# Nanobody substitutions against a Shewanella acetyltransferase

The target is [ribosomal protein bS18]-alanine N-acetyltransferase from Shewanella.

Target sequence: MAHIASLAHSHPMSLSTIETCFGSLYTSIGVYLEGELQGFAILHQIFEDATLMDICIAPKSQGRGLGHLLLLHVIATACEGGAETLFLEVRESGVAAKALYIRDGFKETGRRKGYYKTEDGSEDAILMELHLSR

Starting nanobody, numbered sequentially: QLQLVESGGGLVQAGGSLRLSCTASGFTVWEGWFRQGPGKEREFVASIFTSSGSTYYADSVKGRFTISRDNAKNTLYLQMNSLKSEDTAVYYCAAARRLSENTKELYLYWGKGTRVTVSS

The predicted pose of the binder on its target:
């Protein structure tokens, strides 16, 4: 499954390490068409705080609004699990991803300097939050 | 297998209105409208979560289009007002349903589409 360049990427820490520390708190969220996986997301939730760890759309399905559908389903899943806030991190250069997140009500709340490694140095991560109504 | 049947497309002059309908053959958790204009990628228009009734709109249609649902008839609507030539497209009904109560996997279904043409 290829990543959309505009989507946030998960931390380098393995899923098994994270699950050991916090139990089985990860949720895999997939969207299928005719038996083929079109996209997926990884949601992590600890109590009232949820984090979108990763979101990817298959290249052949890009440009069909499936990223937005998947994001809306992530939001609904977080609400169903009792989350009050959904967090994410996105590359500073991820203009399209930020636009998508802002459209759905995410607000920029901070920045982590030099968080992402690049070929020529580093890039900041933009921290964003969505306040969930119940 | 979920079936989606759209209706209500047609030719309309700019500034006019149309109402699209989509009847689903089963229960869904999410329903929406997408459109594909000439030479363009399919794009999101509007969506609704069936249980909460929460709605979302693309910026290009906010204030002009209204998505709604008749739960008794299992029918999704898109009321399109103040139509522009840029709204000319094939409009697709979309729906998602869960395979089971215990999974977060969604299965996406598309309708065959209904054509809307807005003349200037």
């Amino acid at each position: 499954m290829a990543h959309i360049a505009s989507l946030a990427h998960s931390h380098p820490m393995s899923l098994s390490t994270i699950e050991t520390c916090f139990g089985s708190l990860y949720t895999s969220i997939g969207v299928y068409l005719e038996g083929e996986l079109q996209g997926f997301a990884i949601l992590h939730q600890i109590f009232e705080d949820a984090t979108l760890m990763d979101i990817c759309i298959a290249p052949k399905s890009q440009g069909r609004g499936l990223g937005h559908l998947l994001l809306l389903h992530v939001i609904a899943t977080a609400c169903e699990g009792g989350a009050e806030t959904l967090f994410l991190e996105v590359r500073e250069s991820g203009v399209a991803a930020k636009a998508l997140y802002i459209r759905d009500g995410f607000k920029e709340t901070g920045r982590r300097k030099g968080y992402y490694k690049t070929e020529d140095g580093s890039e900041d991560a933009i921290l964003m939050e969505l306040h969930l109504s119940r | 297998q979920l079936q989606l049947v759209e209706s209500g497309g047609g030719l309309v002059q700019a500034g006019g209105s149309l109402r699209l309908s989509c009847t689903a053959s089963g229960f869904t958790v999410w329903e929406g409208w997408f459109r594909q204009g000439p030479g363009k990628e399919r794009e999101f228009v509007a969506s609704i979560f069936t249980s909460s009734g929460s709605t979302y709109y693309a910026d290009s249609v906010k204030g002009r289009f209204t998505i709604s649902r008749d739960n008794a008839k299992n029918t999704l609507y898109l009321q399109m007002n103040s139509l522009k030539s840029e709204d000319t497209a094939v409009y697709y009904c979309a729906a998602a349903r869960r395979l089971s109560e215990n999974t977060k996997e969604l299965y996406l279904y598309w309708g065959k589409g209904t054509r809307v043409t807005v003349s200037s």

All structures and binding outcomes here are computed predictions, not measurements.

## Trial 1

Q: Do the binder substitutions L106E and Y107I affect binding?

A: They seem to: predicted binding weakens. In the parent, the best design so far, Leu106 forms backbone hydrogen bonds with target strand residues Gly30 and Tyr32 and packs against target His73. Binder Tyr107 rests on target Tyr32. The variant cannot be placed reliably, perhaps because charge suits the leucine's site poorly.

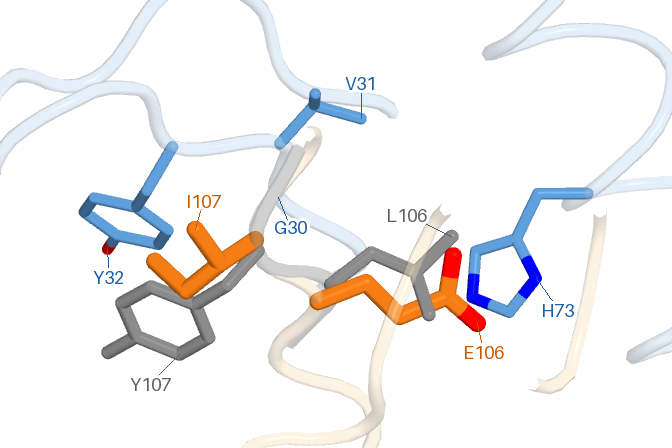
L106E and Y107I overlaid on the parent's pose near target Gly30, Tyr32 and His73, with old side chains gray, new ones orange and target residues blue. Each close-up shows one of several predicted models, with close polar atoms joined by dashes; the text follows the consensus of the predictions, so the two can differ.

## Trial 2

Q: If the binder carried F49T and Y107R, would binding get stronger?

A: No, it is predicted to weaken. The parent's Phe49 lies against target helix residues Leu72 and Ala76, which threonine may be too short to cover. The ring beside target Tyr32 also goes, and no dependable pose emerges.

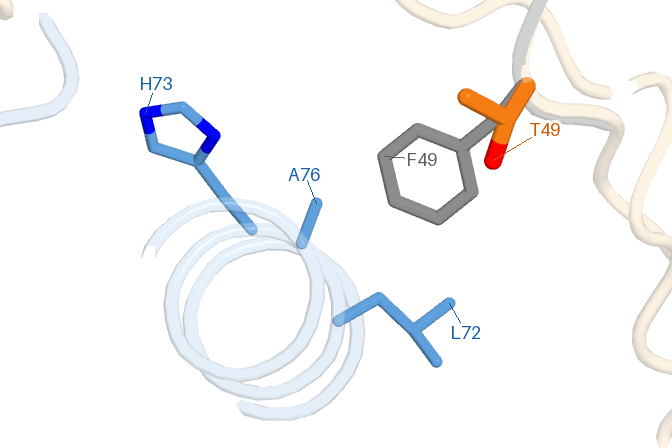
F49T overlaid on the parent's pose near target Leu72, His73 and Ala76.

## Trial 3

Q: What would you expect Y56V and Y107R to do to binding?

A: Probably weaken it, the prediction says. The binder loses rings that meet target Leu72 and Tyr32, respectively. Either loss could matter, and the new contacts are uncertain.

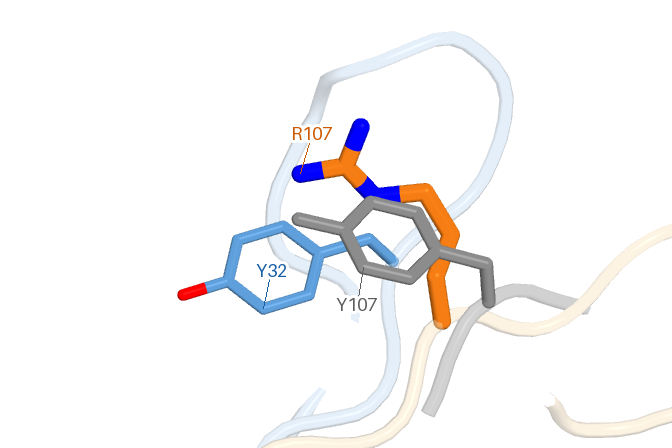
Y107R beside target Tyr32.

## Trial 4

Q: Do K104N and L108D leave binding intact?

A: No, they impair predicted binding. The parent's Lys104 forms a salt bridge with target Glu80, while its Leu108 packs against target Val31 and Leu69. No reliable pose results. Asparagine cannot keep the charge pairing, and aspartate probably suits those hydrophobic neighbors badly.

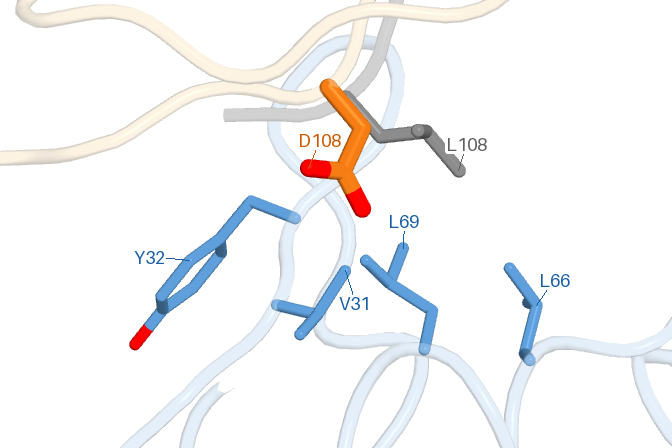
L108D overlaid on the parent's pose near target Val31, Tyr32 and Leu69.

## Trial 5

Q: Is it true that E105N and Y107E leave binding unaffected?

A: No, predicted binding rises. Binder Asn105 keeps the glutamate's contact with target Tyr32 and adds a hydrogen bond to the backbone of target Gly30. Binder Glu107 only grazes target Tyr32, which binder Leu99 now meets. The added bond may help secure the strand pairing, though either substitution could be responsible. This variant becomes the parent.

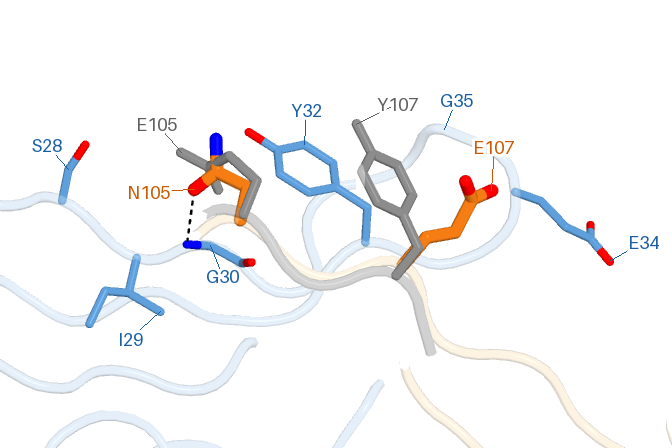
E105N and Y107E near target Gly30, Tyr32, Glu34 and Gly35.

## Trial 6

Q: Is the variant with F49Y and E101S a weaker or stronger partner?

A: Stronger, as modelled. Binder Tyr49 retains the phenylalanine's packing against target Leu72 and His73, reaches target Ala76, and hydrogen-bonds to that histidine, presumably through its new hydroxyl. Binder position 101 has no lasting contact before or after, but an indirect contribution is possible. Both substitutions carry forward.

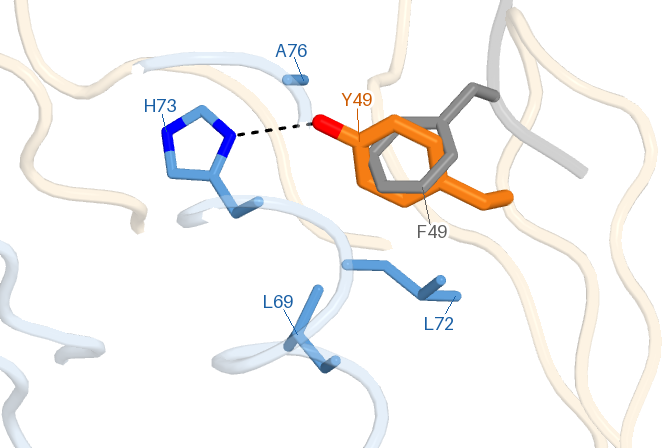
F49Y beside target Leu72, His73 and Ala76.

## Trial 7

Q: Do Y49T and L106W affect binding?

A: They seem to: predicted binding weakens greatly. Binder Thr49 only brushes target Ala76, losing the tyrosine's packing and hydrogen bond. Binder Trp106 keeps the backbone bonds and hydrogen-bonds to target His73, but loses target Val31 and Leu69. These losses apparently outweigh contacts gained elsewhere.

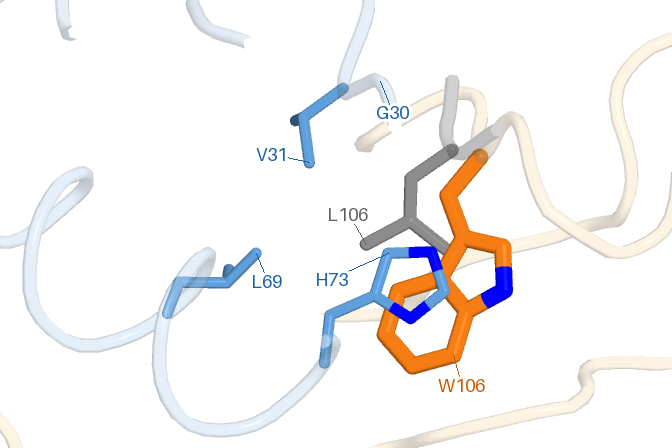
L106W among target Gly30, Val31, Leu69 and His73.

## Trial 8

Q: If the binder carried S47P and S54T, would binding get stronger?

A: No, it is predicted to weaken sharply. Neither serine steadily touches the target, nor does the new threonine, while binder Pro47 gains contact with target Leu72. Binder Trp110 leaves target Leu33, but the contacts do not explain so large a drop. Proline may distort the nanobody's backbone.

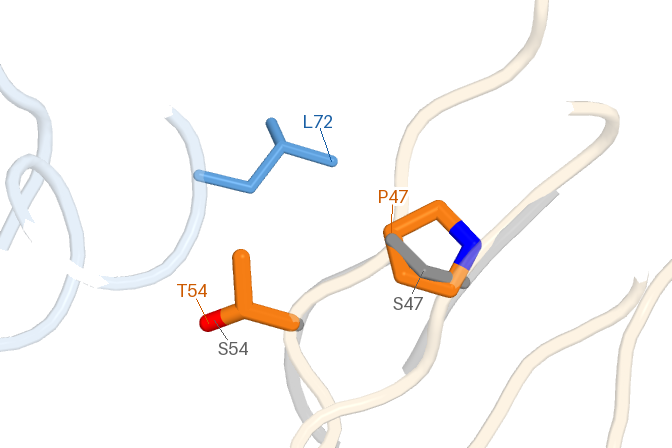
S47P and S54T with target Leu72, the parent overlaid on the new pose.

## Trial 9

Q: What would you expect N105R and L106Q to do to binding?

A: Probably weaken it, and the predicted loss is large. Binder Arg105 loses the asparagine's bond to target Gly30 and just skims target Ser28. Binder Gln106 pairs its backbone with target Ser28 and Gly30 instead of Gly30 and Tyr32. The pose changes, suggesting that the loop has slipped along the strand.

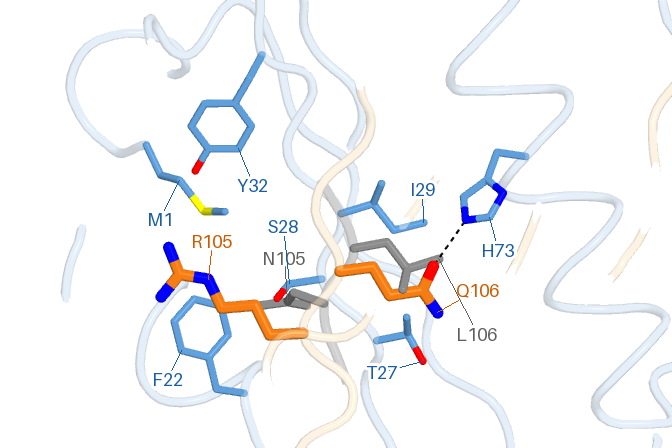
N105R and L106Q near target Thr27, Ser28, Ile29 and His73, the parent overlaid on the new pose.

## Trial 10

Q: Do S47Y and L108Y leave binding intact?

A: No, they severely impair predicted binding. Binder Tyr47 gains target His68 and Leu72. Binder Tyr108 keeps the leucine's backbone bond to target Tyr32 and contact with target Leu66, adding nearby Val31 and Leu69. These gains leave the decline unexplained, though crowding is possible.

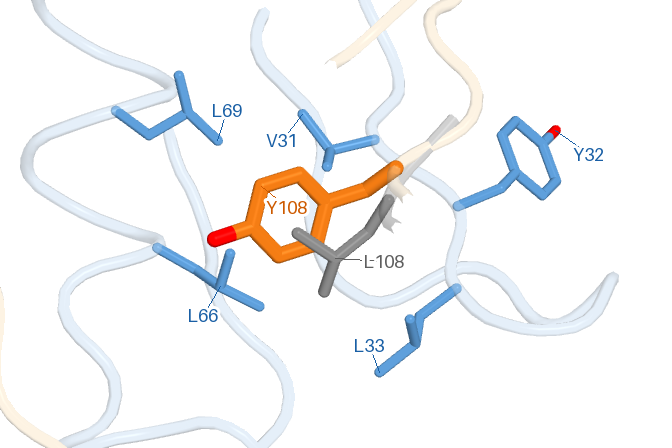
L108Y among target Val31, Tyr32, Leu66 and Leu69.

## Trial 11

Q: Is it true that T50V and N105S leave binding unaffected?

A: No, computed binding rises. Binder Ser105 keeps the hydrogen bond to target Gly30 while giving up contact with target Tyr32. Binder position 50 makes no steady contact either way. The contacts offer no clear cause, though a smaller polar group may fit the strand more easily. This variant becomes the parent.

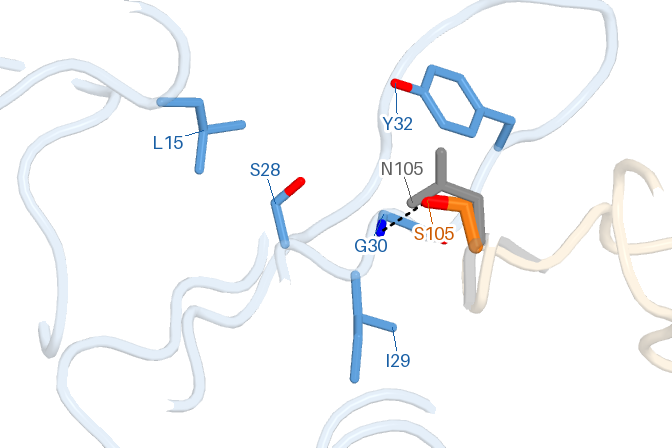
N105S near target Gly30 and Tyr32.

## Trial 12

Q: Is the variant with Y49L and L106N a weaker or stronger partner?

A: Much weaker, as modelled, with no trustworthy pose. Binder Leu49 lacks the hydroxyl for bonding to target His73, and polar Asn106 probably replaces the leucine's packing against target Leu69 and His73 poorly.

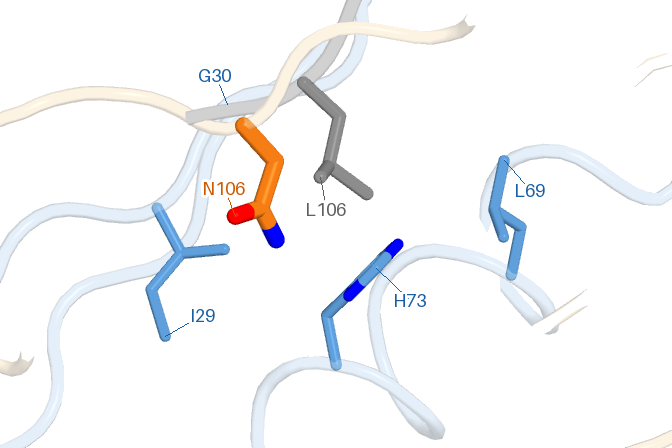
L106N near target Gly30, Leu69 and His73.

## Trial 13

Q: Do S105N and E107V affect binding?

A: They seem to: predicted binding weakens. Binder Asn105 still bonds to target Gly30 but shifts its packing to target Tyr32, which binder Leu99 no longer meets. Binder Val107, like the glutamate, makes only glancing contact. This fits a preference for serine at 105 without isolating it.

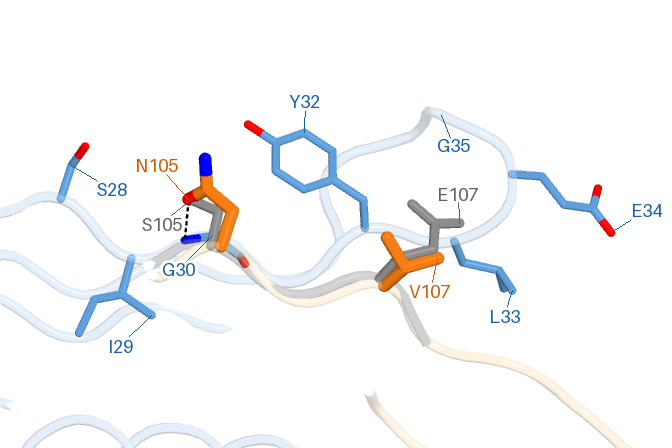
S105N and E107V near target Gly30, Tyr32 and Glu34.

## Trial 14

Q: If the binder carried Y49F and E107R, would binding get stronger?

A: No, it is expected to weaken. Binder Phe49 still covers target Leu72, His73 and Ala76 but loses the hydrogen bond, while binder Arg107 scarcely reaches target Tyr32. As in trial 6, the hydroxyl appears useful, although the charge reversal may also count.

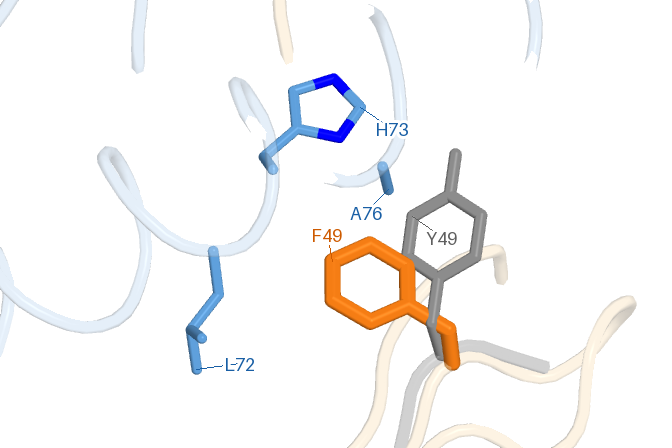
Y49F beside target Leu72, His73 and Ala76, the parent overlaid on the new pose.

## Trial 15

Q: What would you expect W30M and L106Y to do to binding?

A: Probably weaken it, by a wide margin in the prediction. The parent's Trp30 and Leu106 both press against target Leu69. Shrinking one and enlarging the other may spoil that shared fit, but the variant's placement is too uncertain to tell.

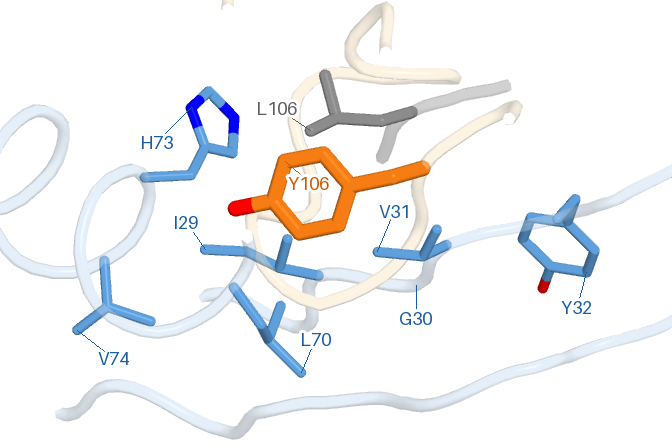
L106Y overlaid on the parent's pose near target Gly30, Tyr32 and His73.

## Trial 16

Q: Do Y56M and L108Y leave binding intact?

A: No, modelled binding falls steeply. Binder Met56 reaches target Leu72 and Asp104, whereas the tyrosine only grazes target His68. Binder Tyr108 again adds target Val31 and Leu69, while binder Leu106 loses target Leu69 and binder Lys104 loses target Ile29. The larger ring may unsettle the loop.

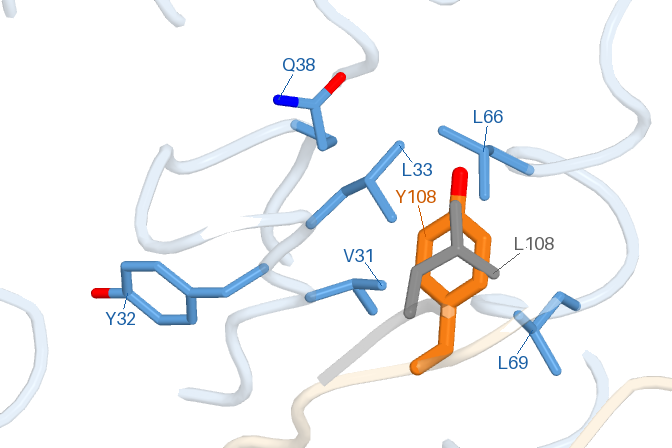
L108Y near target Val31, Tyr32, Leu66 and Leu69.

## Trial 17

Q: Is it true that L106H and L108H leave binding unaffected?

A: No, predicted binding drops greatly, and no reliable pose is found. The parent's leucines pair their backbones with the target strand while packing against target Leu66, Leu69 and His73. Polar, rigid histidines probably suit this largely hydrophobic surface poorly.

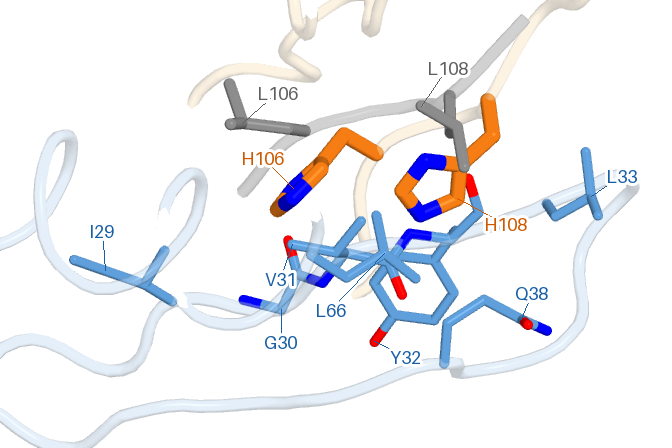
L106H and L108H overlaid on the parent's pose near target Gly30, Tyr32 and Leu66.

## The resulting design

The best design comes from trial 11 and carries F49Y, T50V, E101S, E105S and Y107E. It is predicted to bind far better than the start, with a confidently modelled interface.

Final sequence: QLQLVESGGGLVQAGGSLRLSCTASGFTVWEGWFRQGPGKEREFVASIYVSSGSTYYADSVKGRFTISRDNAKNTLYLQMNSLKSEDTAVYYCAAARRLSSNTKSLELYWGKGTRVTVSS

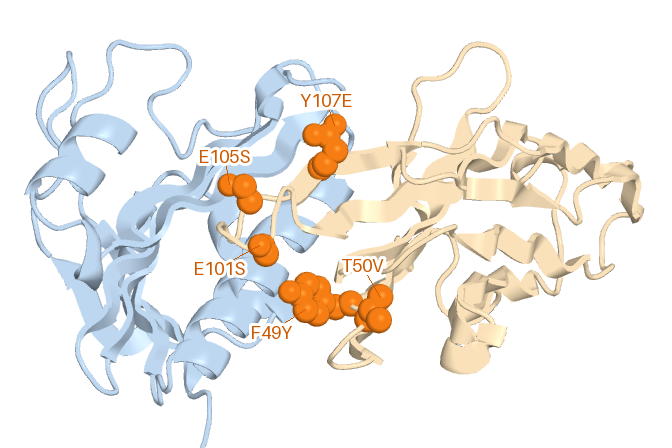
The final complex, with the target pale blue, the binder pale orange and side chains that differ from the start as orange spheres.

## What this target wants

The predictions favor a binder loop whose backbone pairs with target Gly30 and Tyr32, with leucines at 106 and 108 against the neighboring helix. They favor a small hydrogen-bonding residue at binder position 105, and a tyrosine at 49 that covers the helix and bonds to target His73. Binder Glu107 accompanies the better designs despite little contact. The best design also retains Lys104 opposite target Glu80, and Trp30 against target Leu69.

Because substitutions come in pairs, individual preferences remain inferences. The predictions discourage polar or aromatic replacements for binder Leu106 and Leu108, losing the ring at 49, and proline or tyrosine at 47, even when these add contacts.